A tryptophan on one of the target's helices sits amid small alanines and flanking glutamates, offering a broad ring for a binder to lean on. The target is a tyrosine-specific protein phosphatase domain-containing protein from Alphaproteobacteria, and the binder was a nanobody, numbered here sequentially along its chain. Every structure and every effect on binding was a computational prediction, not a measurement.

Target sequence: MTTLWERVLKLDAVHNFRDYGGWRAADGARVATGRLFRSAHHAHATEGDVERIGRLGILTVTDLRHPEEQREEPSAWIGKLAFGVIEEPEEDQGVKGEAPHIAAFRNSDFSPQSMRAFMITHYGEMPYDPRHVAMFRRYFDALASQDGGILIHCAAGKDRTGILAALTHHVLGVHSDDALEDYLLSNEAGNIAKRLPRLRRNMEKRYNRVIAEEAMHALLTVEEAYIARCWAALGEKSGSVDAYLTDMLGVDEGKRRLIREKLLS

Starting nanobody: QVQLQESGGGLVQAGGSLRLSCAASGNISSINYMGWYRQAPGKEREFVAGIYDDIPFYADSVKGRFTISRDNAKNTVYLQMNSLKPEDTAVYYCAAFDLLKLKLYWGQGTQVTVSS

A model of the two together, with the target as the first chain:
Amino acid sequence: MTTLWERVLKLDAVHNFRDYGGWRAADGARVATGRLFRSAHHAHATEGDVERIGRLGILTVTDLRHPEEQREEPSAWIGKLAFGVIEEPEEDQGVKGEAPHIAAFRNSDFSPQSMRAFMITHYGEMPYDPRHVAMFRRYFDALASQDGGILIHCAAGKDRTGILAALTHHVLGVHSDDALEDYLLSNEAGNIAKRLPRLRRNMEKRYNRVIAEEAMHALLTVEEAYIARCWAALGEKSGSVDAYLTDMLGVDEGKRRLIREKLLS
Amino acid sequence: QVQLQESGGGLVQAGGSLRLSCAASGNISSINYMGWYRQAPGKEREFVAGIYDDIPFYADSVKGRFTISRDNAKNTVYLQMNSLKPEDTAVYYCAAFDLLKLKLYWGQGTQVTVSS
């Protein structure tokens, strides 16, 4: 069994990079290690980071970011590593605009309470955003069909990525306490204290506002309340997590069985 | 099993106030989230307000007018509804979510009618 630090790969400039397998599942099974990776974005990856990532056996990268985020901070491995890439469909890129979280902040007072309320609200919406649904469907198709590693990421690797990782843990039968522990690990693996000053300055400049450190901290962390809101929204809108998987993502019992056969030992 | 009992609904004039209550009972030790939803005639059920621990959050349509709170000793959540409008007319449902079981429990609903 891997310890906490054995899950986290300490890269030079890619934060929150870790294996989200290795957890116990039902009936004494265990999720494979070396197959399921998650991280923050890769725009600042060093040559050493790219080399280390390239040795992990990853076949497919799921980039959950909005196209604006991708244009502003393109992944450093482009042109250096060959991955299958799951990202927002090309047909949908004709709509210009900001990432939804950027638009939401224009009218915020940037208090810690407003940031937490935003996060809770956003978690109820993300699993039903058509862009996320499309990418989540392709992600689960890849899990059912390939035998190599997969890497999922967004900007910080905590929210969009955390939801998809939690859904993956549910499909694999990981106990909810362990899945929550993996979700909350972003608070330790995300390098919040190191990242906070620059991100605060960037946001203050972007929104022409003074933003308290406590509000930035609220944005940079994850809480049980956030993922709980997501789970509750699946129950409310789809009837159950399994109904959401089937009806929204096409992950029926047959596909769940294929995924478990590939990833449980 | 978890049982949810709503109370406090009724008829009120526009601009008025009501306070809804929802008491949770049964096997409630793993209930982390409670919330209020509403369903107007011919419409889908929609989220109104929720609370996780001490963190309230609201739908945009009710921000500033509605306040959710909880009494942990009584396992009860409250929805204070002020400045009510005719469009707030609906059946209001309490919901509770068990994070360990991934199960959402619903109350039977209480009618709120706002006349002009």
């Amino acid at each position: 069994m891997t310890t906490l630090w054995e899950r986290v790969l300490k890269l030079d400039a890619v934060h929150n990079f870790r294996d989200y397998g290795g957890w116990r599942a039902a009936d004494g099974a265990r999720v494979a290690t070396g197959r399921l990776f998650r991280s923050a974005h890769h725009a600042h990856a060093t040559e050493g980071d790219v080399e280390r990532i390239g040795r992990l056996g990853i076949l497919t990268v799921t980039d959950l970011r909005h196209p604006e985020e991708q244009r502003e901070e393109p992944s450093a491995w482009i042109g250096k590593l060959a991955f299958g890439v799951i990202e927002e469909p090309e047909e949908d890129q004709g709509v210009k605009g900001e990432a939804p979280h950027i638009a939401a902040f224009r009218n915020s007072d940037f208090s810690p309470q407003s940031m937490r309320a935003f996060m809770i609200t956003h978690y109820g919406e993300m699993p039903y955003d058509p862009r996320h649904v499309a990418m989540f469907r392709r992600y689960f198709d890849a899990l059912a069909s390939q035998d190599g590693g997969i890497l999922i990421h967004c900007a910080a690797g905590k929210d969009r990525t955390g939801i998809l990782a939690a859904l993956t843990h549910h499909v694999l039968g990981v106990h909810s306490d362990d899945a929550l522990e993996d979700y909350l690990l972003s608070n330790e693996a995300g390098n919040i204290a190191k990242r906070l000053p620059r991100l605060r300055r960037n946001m203050e400049k972007r929104y022409n506002r003074v933003i308290a450190e406590e509000a930035m901290h609220a944005l940079l962390t994850v809480e049980e309340a956030y993922i709980a809101r997501c789970w509750a929204a699946l129950g409310e809108k789809s009837g159950s997590v399994d109904a959401y998987l089937t009806d929204m993502l096409g992950v029926d019992e047959g596909k769940r069985r294929l995924i478990r056969e590939k990833l449980l030992s | 099993q978890v049982q949810l009992q709503e109370s406090g609904g009724g008829l009120v004039q526009a601009g008025g106030s009501l306070r809804l209550s929802c008491a949770a009972s049964g096997n409630i030790s793993s209930i982390n989230y409670m919330g209020w939803y509403r369903q107007a005639p011919g419409k889908e059920r929609e989220f109104v307000a929720g609370i996780y621990d001490d963190i309230p959050f609201y739908a945009d349509s009710v921000k500033g007018r509605f306040t959710i709170s909880r009494d942990n000793a009584k396992n009860t959540v409250y929805l204070q509804m002020n400045s009510l409008k005719p469009e707030d007319t609906a059946v209001y449902y309490c919901a509770a979510f068990d994070l360990l079981k991934l199960k959402l429990y619903w109350g039977q609903g209480t009618q709120v009618t706002v006349s002009s």

In the starting model, CDR3 residues F97, L99 and L102 gathered around that tryptophan, the target's W231. From CDR2, Y52 hydrogen-bonded to target E224, while I55 and F57 lay against target I120. Framework residues Y37 and W106 touched target E236. Each candidate was made from the best design so far, the template, and compared with it.

The first candidate, L99I, was predicted to make the nanobody a poorer binder than the template. The CDR3 leucine had rested on target E224, A228 and W231, and with isoleucine the complex could not be placed confidently. Branching next to the backbone may have suited this spot badly.

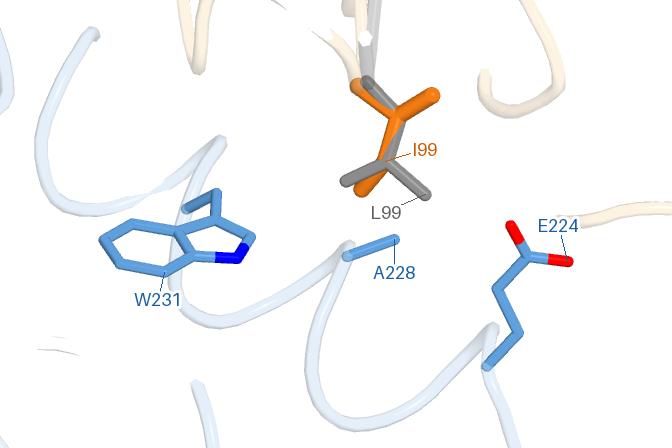
L99I laid onto the earlier pose beside E224, A228 and W231, with the old side chain gray, the new one orange and target residues blue. The close-ups each come from a single predicted structure, whose polar contacts are dashed; a bond that most other predictions lack is treated as absent in the text.

Y33N, Y52I and F97D together probably bound worse, according to the model. These rings, one from each CDR, had covered the target helix from E224 to A232, and no reliable pose remained. Losing Y52's hydrogen bond or putting a charge beside W231 could each have hurt, but the effects were inseparable.

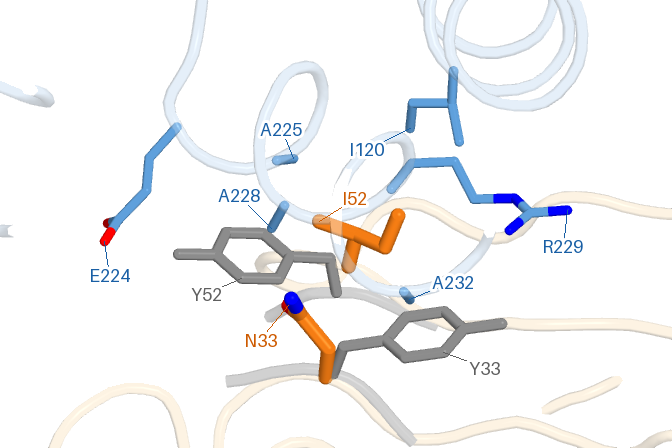
Y52I and Y33N laid onto the earlier pose, near target E224, A225, A228 and A232.

The variant carrying I28T in CDR1 and K103Y in CDR3 was computed to perform worse than the template. Neither original residue had touched the target consistently, so the contacts did not explain why the pose became uncertain.

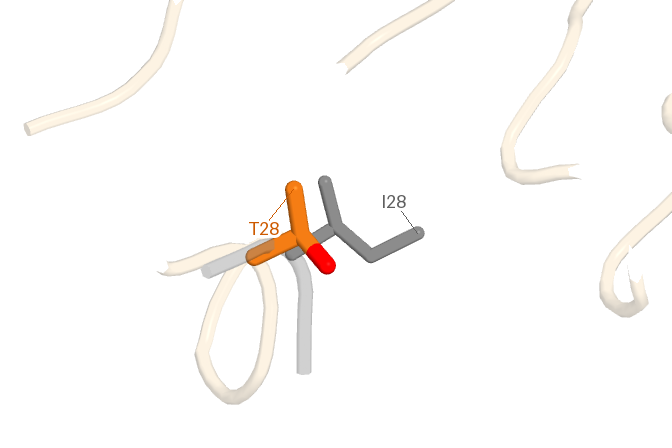
I28T, with no target residue close enough to draw.

Pairing Y33N with I55Y gave a poorer predicted binder. Y33 had lain on target A232 and I55 on I120, and the variant found no dependable placement. Asparagine may have been too polar for the first spot, or tyrosine too bulky for the second.

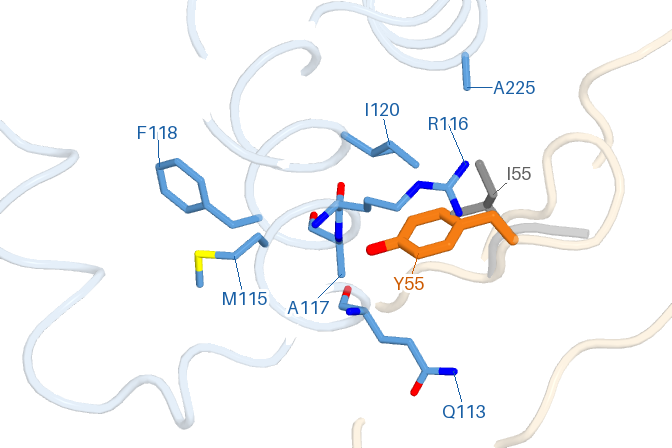
I55Y laid onto the earlier pose, near target R116, A117 and I120.

L102V was expected to bind worse than the template. This CDR3 leucine had spanned target W231 and V241, and valine left the docking uncertain. Although equally hydrophobic in character, it was perhaps too short to reach both.

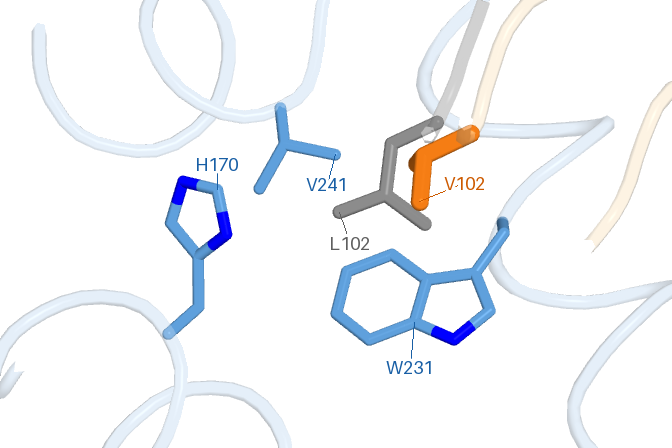
L102V beside target H170, W231 and V241.

The N32K variant performed far better than the template in the prediction. The CDR1 asparagine had only grazed target E224, whereas lysine had the length and positive charge to form a salt bridge with it. As the sole substitution, N32K earned the credit, and this candidate became the template.

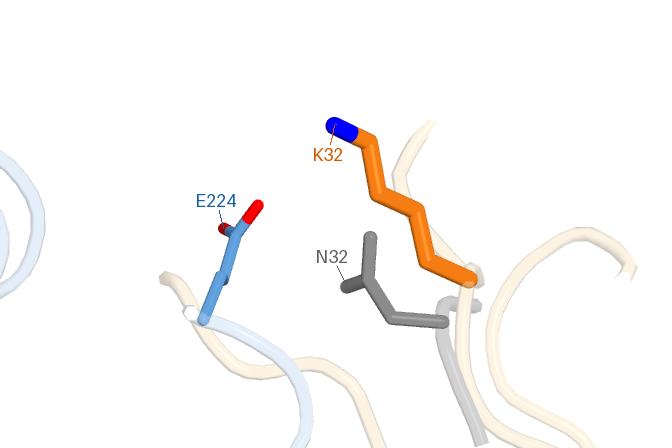
N32K beside target E224.

Y52N, F57Y and L100Y together made a far poorer predicted binder. Y52 had engaged target E224, A225 and A228, F57 had touched I120, and the backbone of L100 in CDR3 had hydrogen-bonded to S176. No trustworthy pose survived. I suspected the loss of the ring at 52, though nothing here isolated it.

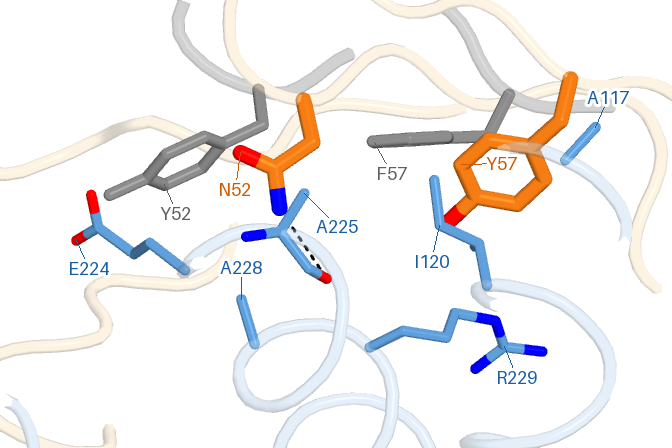
F57Y and Y52N near target I120, E224, A225 and A228.

With F57W and L100E, modelled binding was about the same as the template's. The larger ring kept target I120 and added A117 and R229, but E100 merely brushed S176 in place of the hydrogen bond, and the binder's L99 slipped off W231. Gains and losses may have cancelled, and the template stayed.

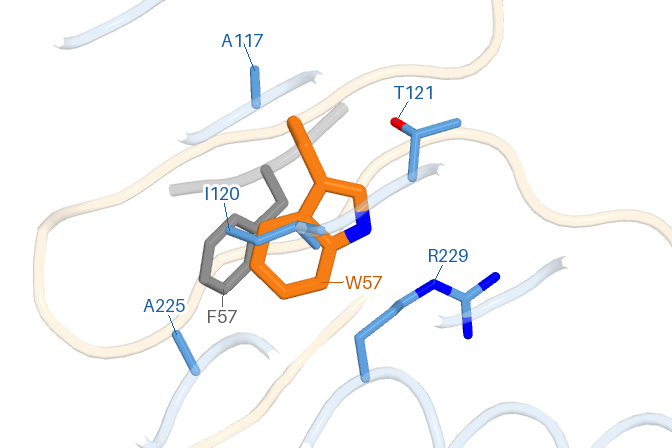
F57W near target A117, I120 and R229.

The Y33I variant was predicted to outperform the template. The CDR1 tyrosine had touched target A232, while isoleucine settled on A228 and R229, a turn earlier on the helix. A compact hydrophobic side chain apparently fitted this surface better, even though L100 lost its backbone hydrogen bond to target S176. Y33I was carried forward.

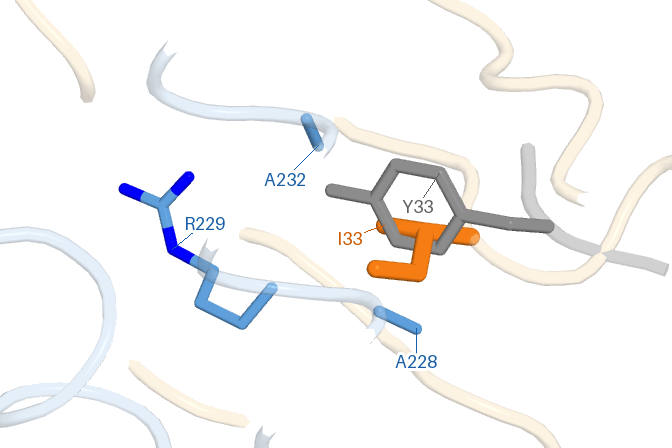
Y33I beside target A228, R229 and A232.

Combining I55S, F57D and L102M made the nanobody a far poorer binder in the calculation. I55 had packed against target R116 and I120, F57 against I120 and R229, and L102 against W231 and V241. The variant had no convincing pose. Replacing the hydrophobic cover of I120 with small polar groups was a plausible cause, though methionine could have contributed.

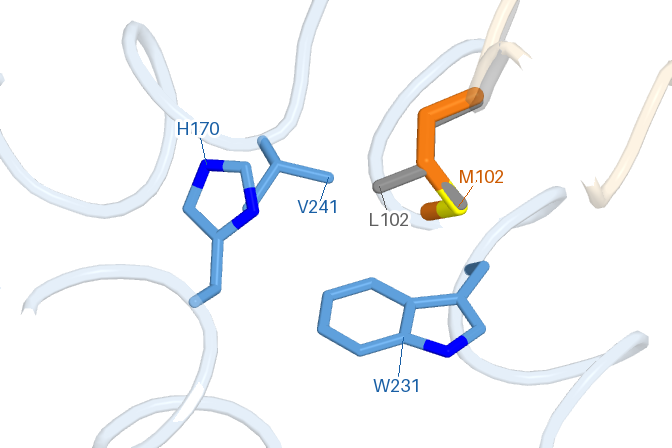
L102M laid onto the earlier pose, beside target H170, W231 and V241.

D53G and P56T in CDR2, together with F97L, were expected to bind better than the template. Leucine at 97 kept target W231 and A232 and also reached A228. Neither G53 nor T56 held a lasting contact, although P56 had skimmed A117. Elsewhere, the binder's D54 gained a salt bridge with R116, framework F47 met R229, and the L99 backbone hydrogen-bonded to S176. A more flexible CDR2 may have let D54 reach its partner, but the credit was shared, and all three substitutions entered the template.

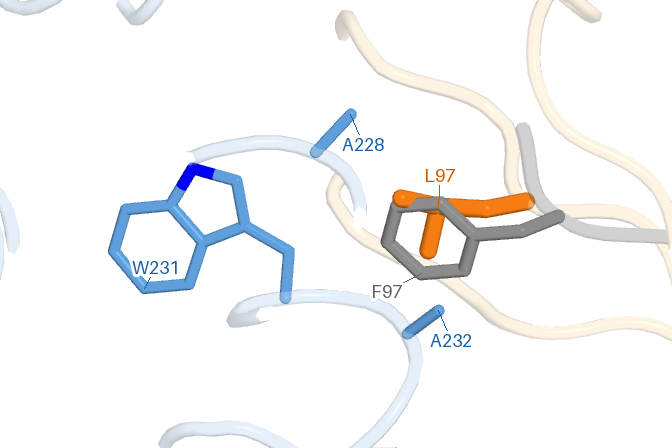
F97L beside target A228, W231 and A232.

The Y52R variant performed far worse than the template in the prediction. Tyrosine had hydrogen-bonded to target E224 while lying across it, A225 and A228, and with arginine the model could not settle on a pose. A positive charge near E224 was not enough, presumably because the flat ring against the alanines mattered too.

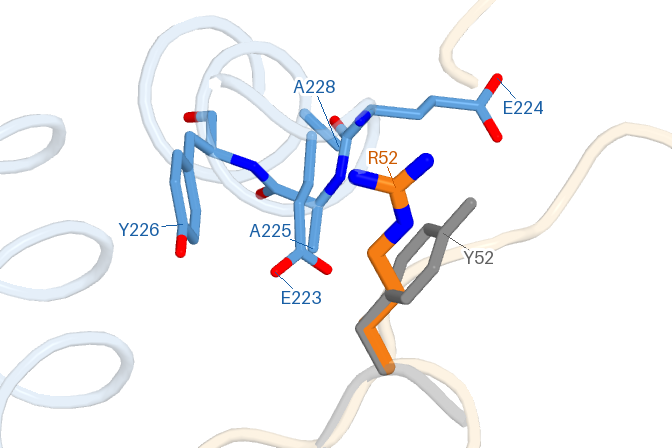
Y52R laid onto the earlier pose, near target E224, A225 and A228.

I33L with L99Y made the nanobody a better predicted binder. L99 had been touching target E224 and A228. Tyrosine left E224, kept A228 and the backbone bond to S176, packed against S176, L180, I227 and W231, and hydrogen-bonded to W231 as well. The binder's L102 also reached S176. Meanwhile L33 retained A228, but both it and F47 lost R229. The contacts pointed to the tyrosine filling space that leucine had left open, although it was never tried alone. The pair was carried forward.

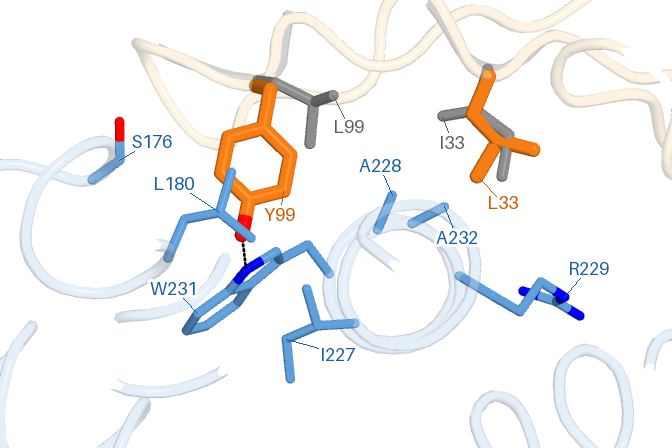
L99Y and I33L among target S176, L180, I227, A228 and W231.

Y52D, F57W and L102N together were computed to bind far worse. The nanobody moved to a different pose, giving up these positions' contacts around target E224, I120 and W231. Instead, D52 paired with target R137, W57 lay on M248, and N102 met P89, E90 and R138. Because F57W had appeared earlier in a neutral candidate, the likelier causes were an acid facing E224 and a polar group at W231.

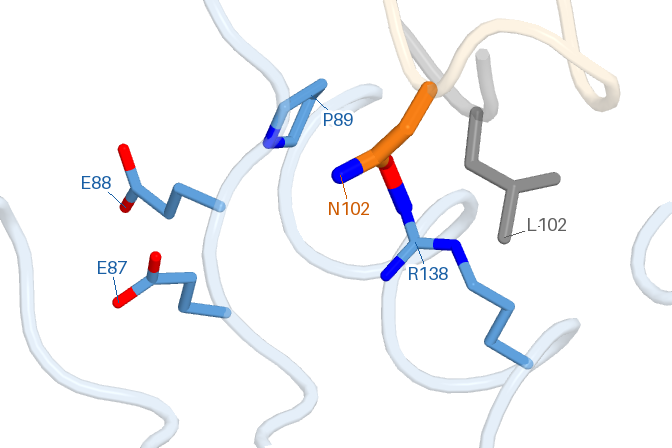
L102N with the old binder laid onto the new pose, near target E87, E88, P89 and R138.

The I55V variant was predicted to underperform the template. Isoleucine had packed against target R116 and I120, while valine, one carbon smaller, scarcely reached either. That small loss of reach seemed enough to loosen this edge of the interface.

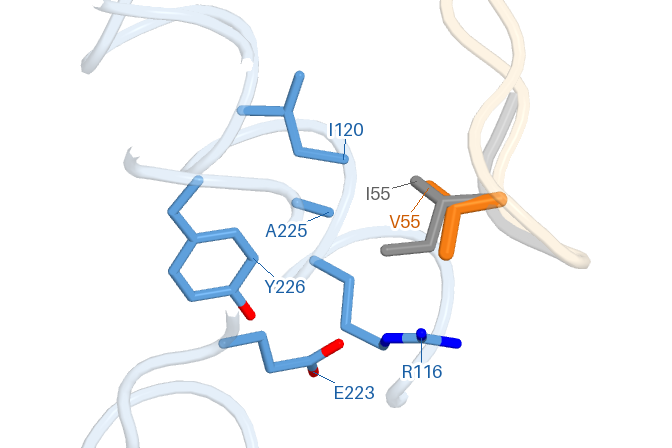
I55V near target R116 and I120.

D54E with L100F gave an equivalent binder in the model. The longer glutamate lost the salt bridge and only grazed target R116. Phenylalanine added packing on H175 and kept the backbone hydrogen bond to S176, which the template had by then regained. The two changes may have offset each other, and neither was kept.

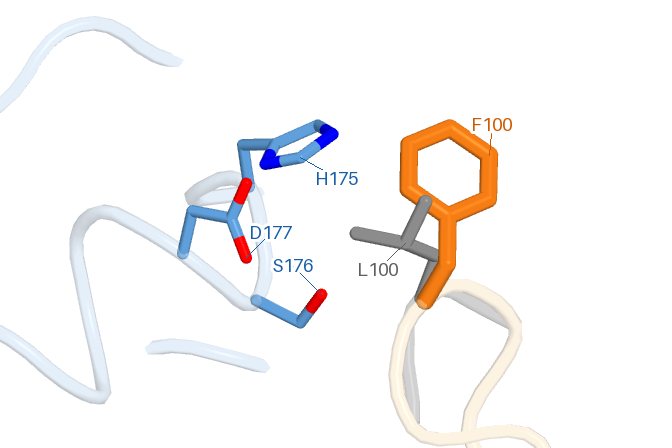
L100F beside target H175, S176 and D177.

The best design overall was therefore the template carrying N32K, Y33L, D53G, P56T, F97L and L99Y. It was predicted to bind far better than the starting nanobody, with a confidently modelled interface.

Final nanobody: QVQLQESGGGLVQAGGSLRLSCAASGNISSIKLMGWYRQAPGKEREFVAGIYGDITFYADSVKGRFTISRDNAKNTVYLQMNSLKPEDTAVYYCAALDYLKLKLYWGQGTQVTVSS

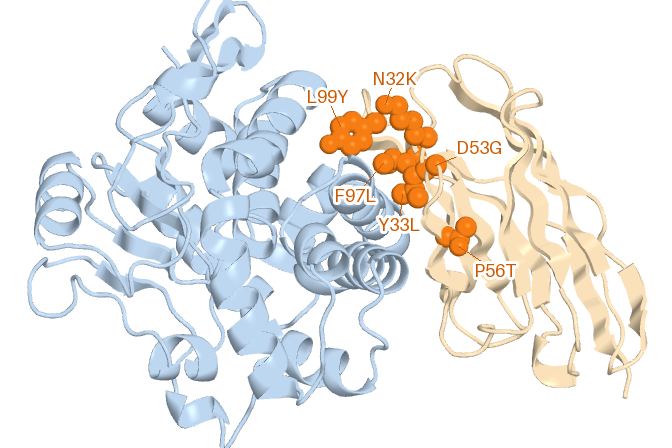
The whole final complex, with the target pale blue, the binder pale orange and the side chains that differ from the start as orange spheres.

The predictions favored hydrophobic cover for the target's W231 and A228, supplied by leucines at binder positions 33, 97 and 102 and a tyrosine at 99 that extended toward L180 and I227. Target E224 was best served by a lysine at 32 and a tyrosine at 52, and every candidate that replaced that tyrosine fared worse. Around I120 and R116, the models preferred isoleucine at 55 and an aromatic ring at 57, with aspartate at 54 forming the salt bridge. Position 100 held S176 through its backbone and appeared more forgiving, while Y37, L104 and W106 stayed against E236 and were never varied.

The predictions argued against shortening the side chains at 55 or 102, against isoleucine at 99, and against arginine at 52. Small polar or acidic replacements at 33, 52, 55, 57, 97 and 102 also looked unfavorable, although they were only tried in combinations. Overall, the models favored closely fitted nonpolar side chains over the helical surface, with complementary charges placed where they could reach E224 and R116.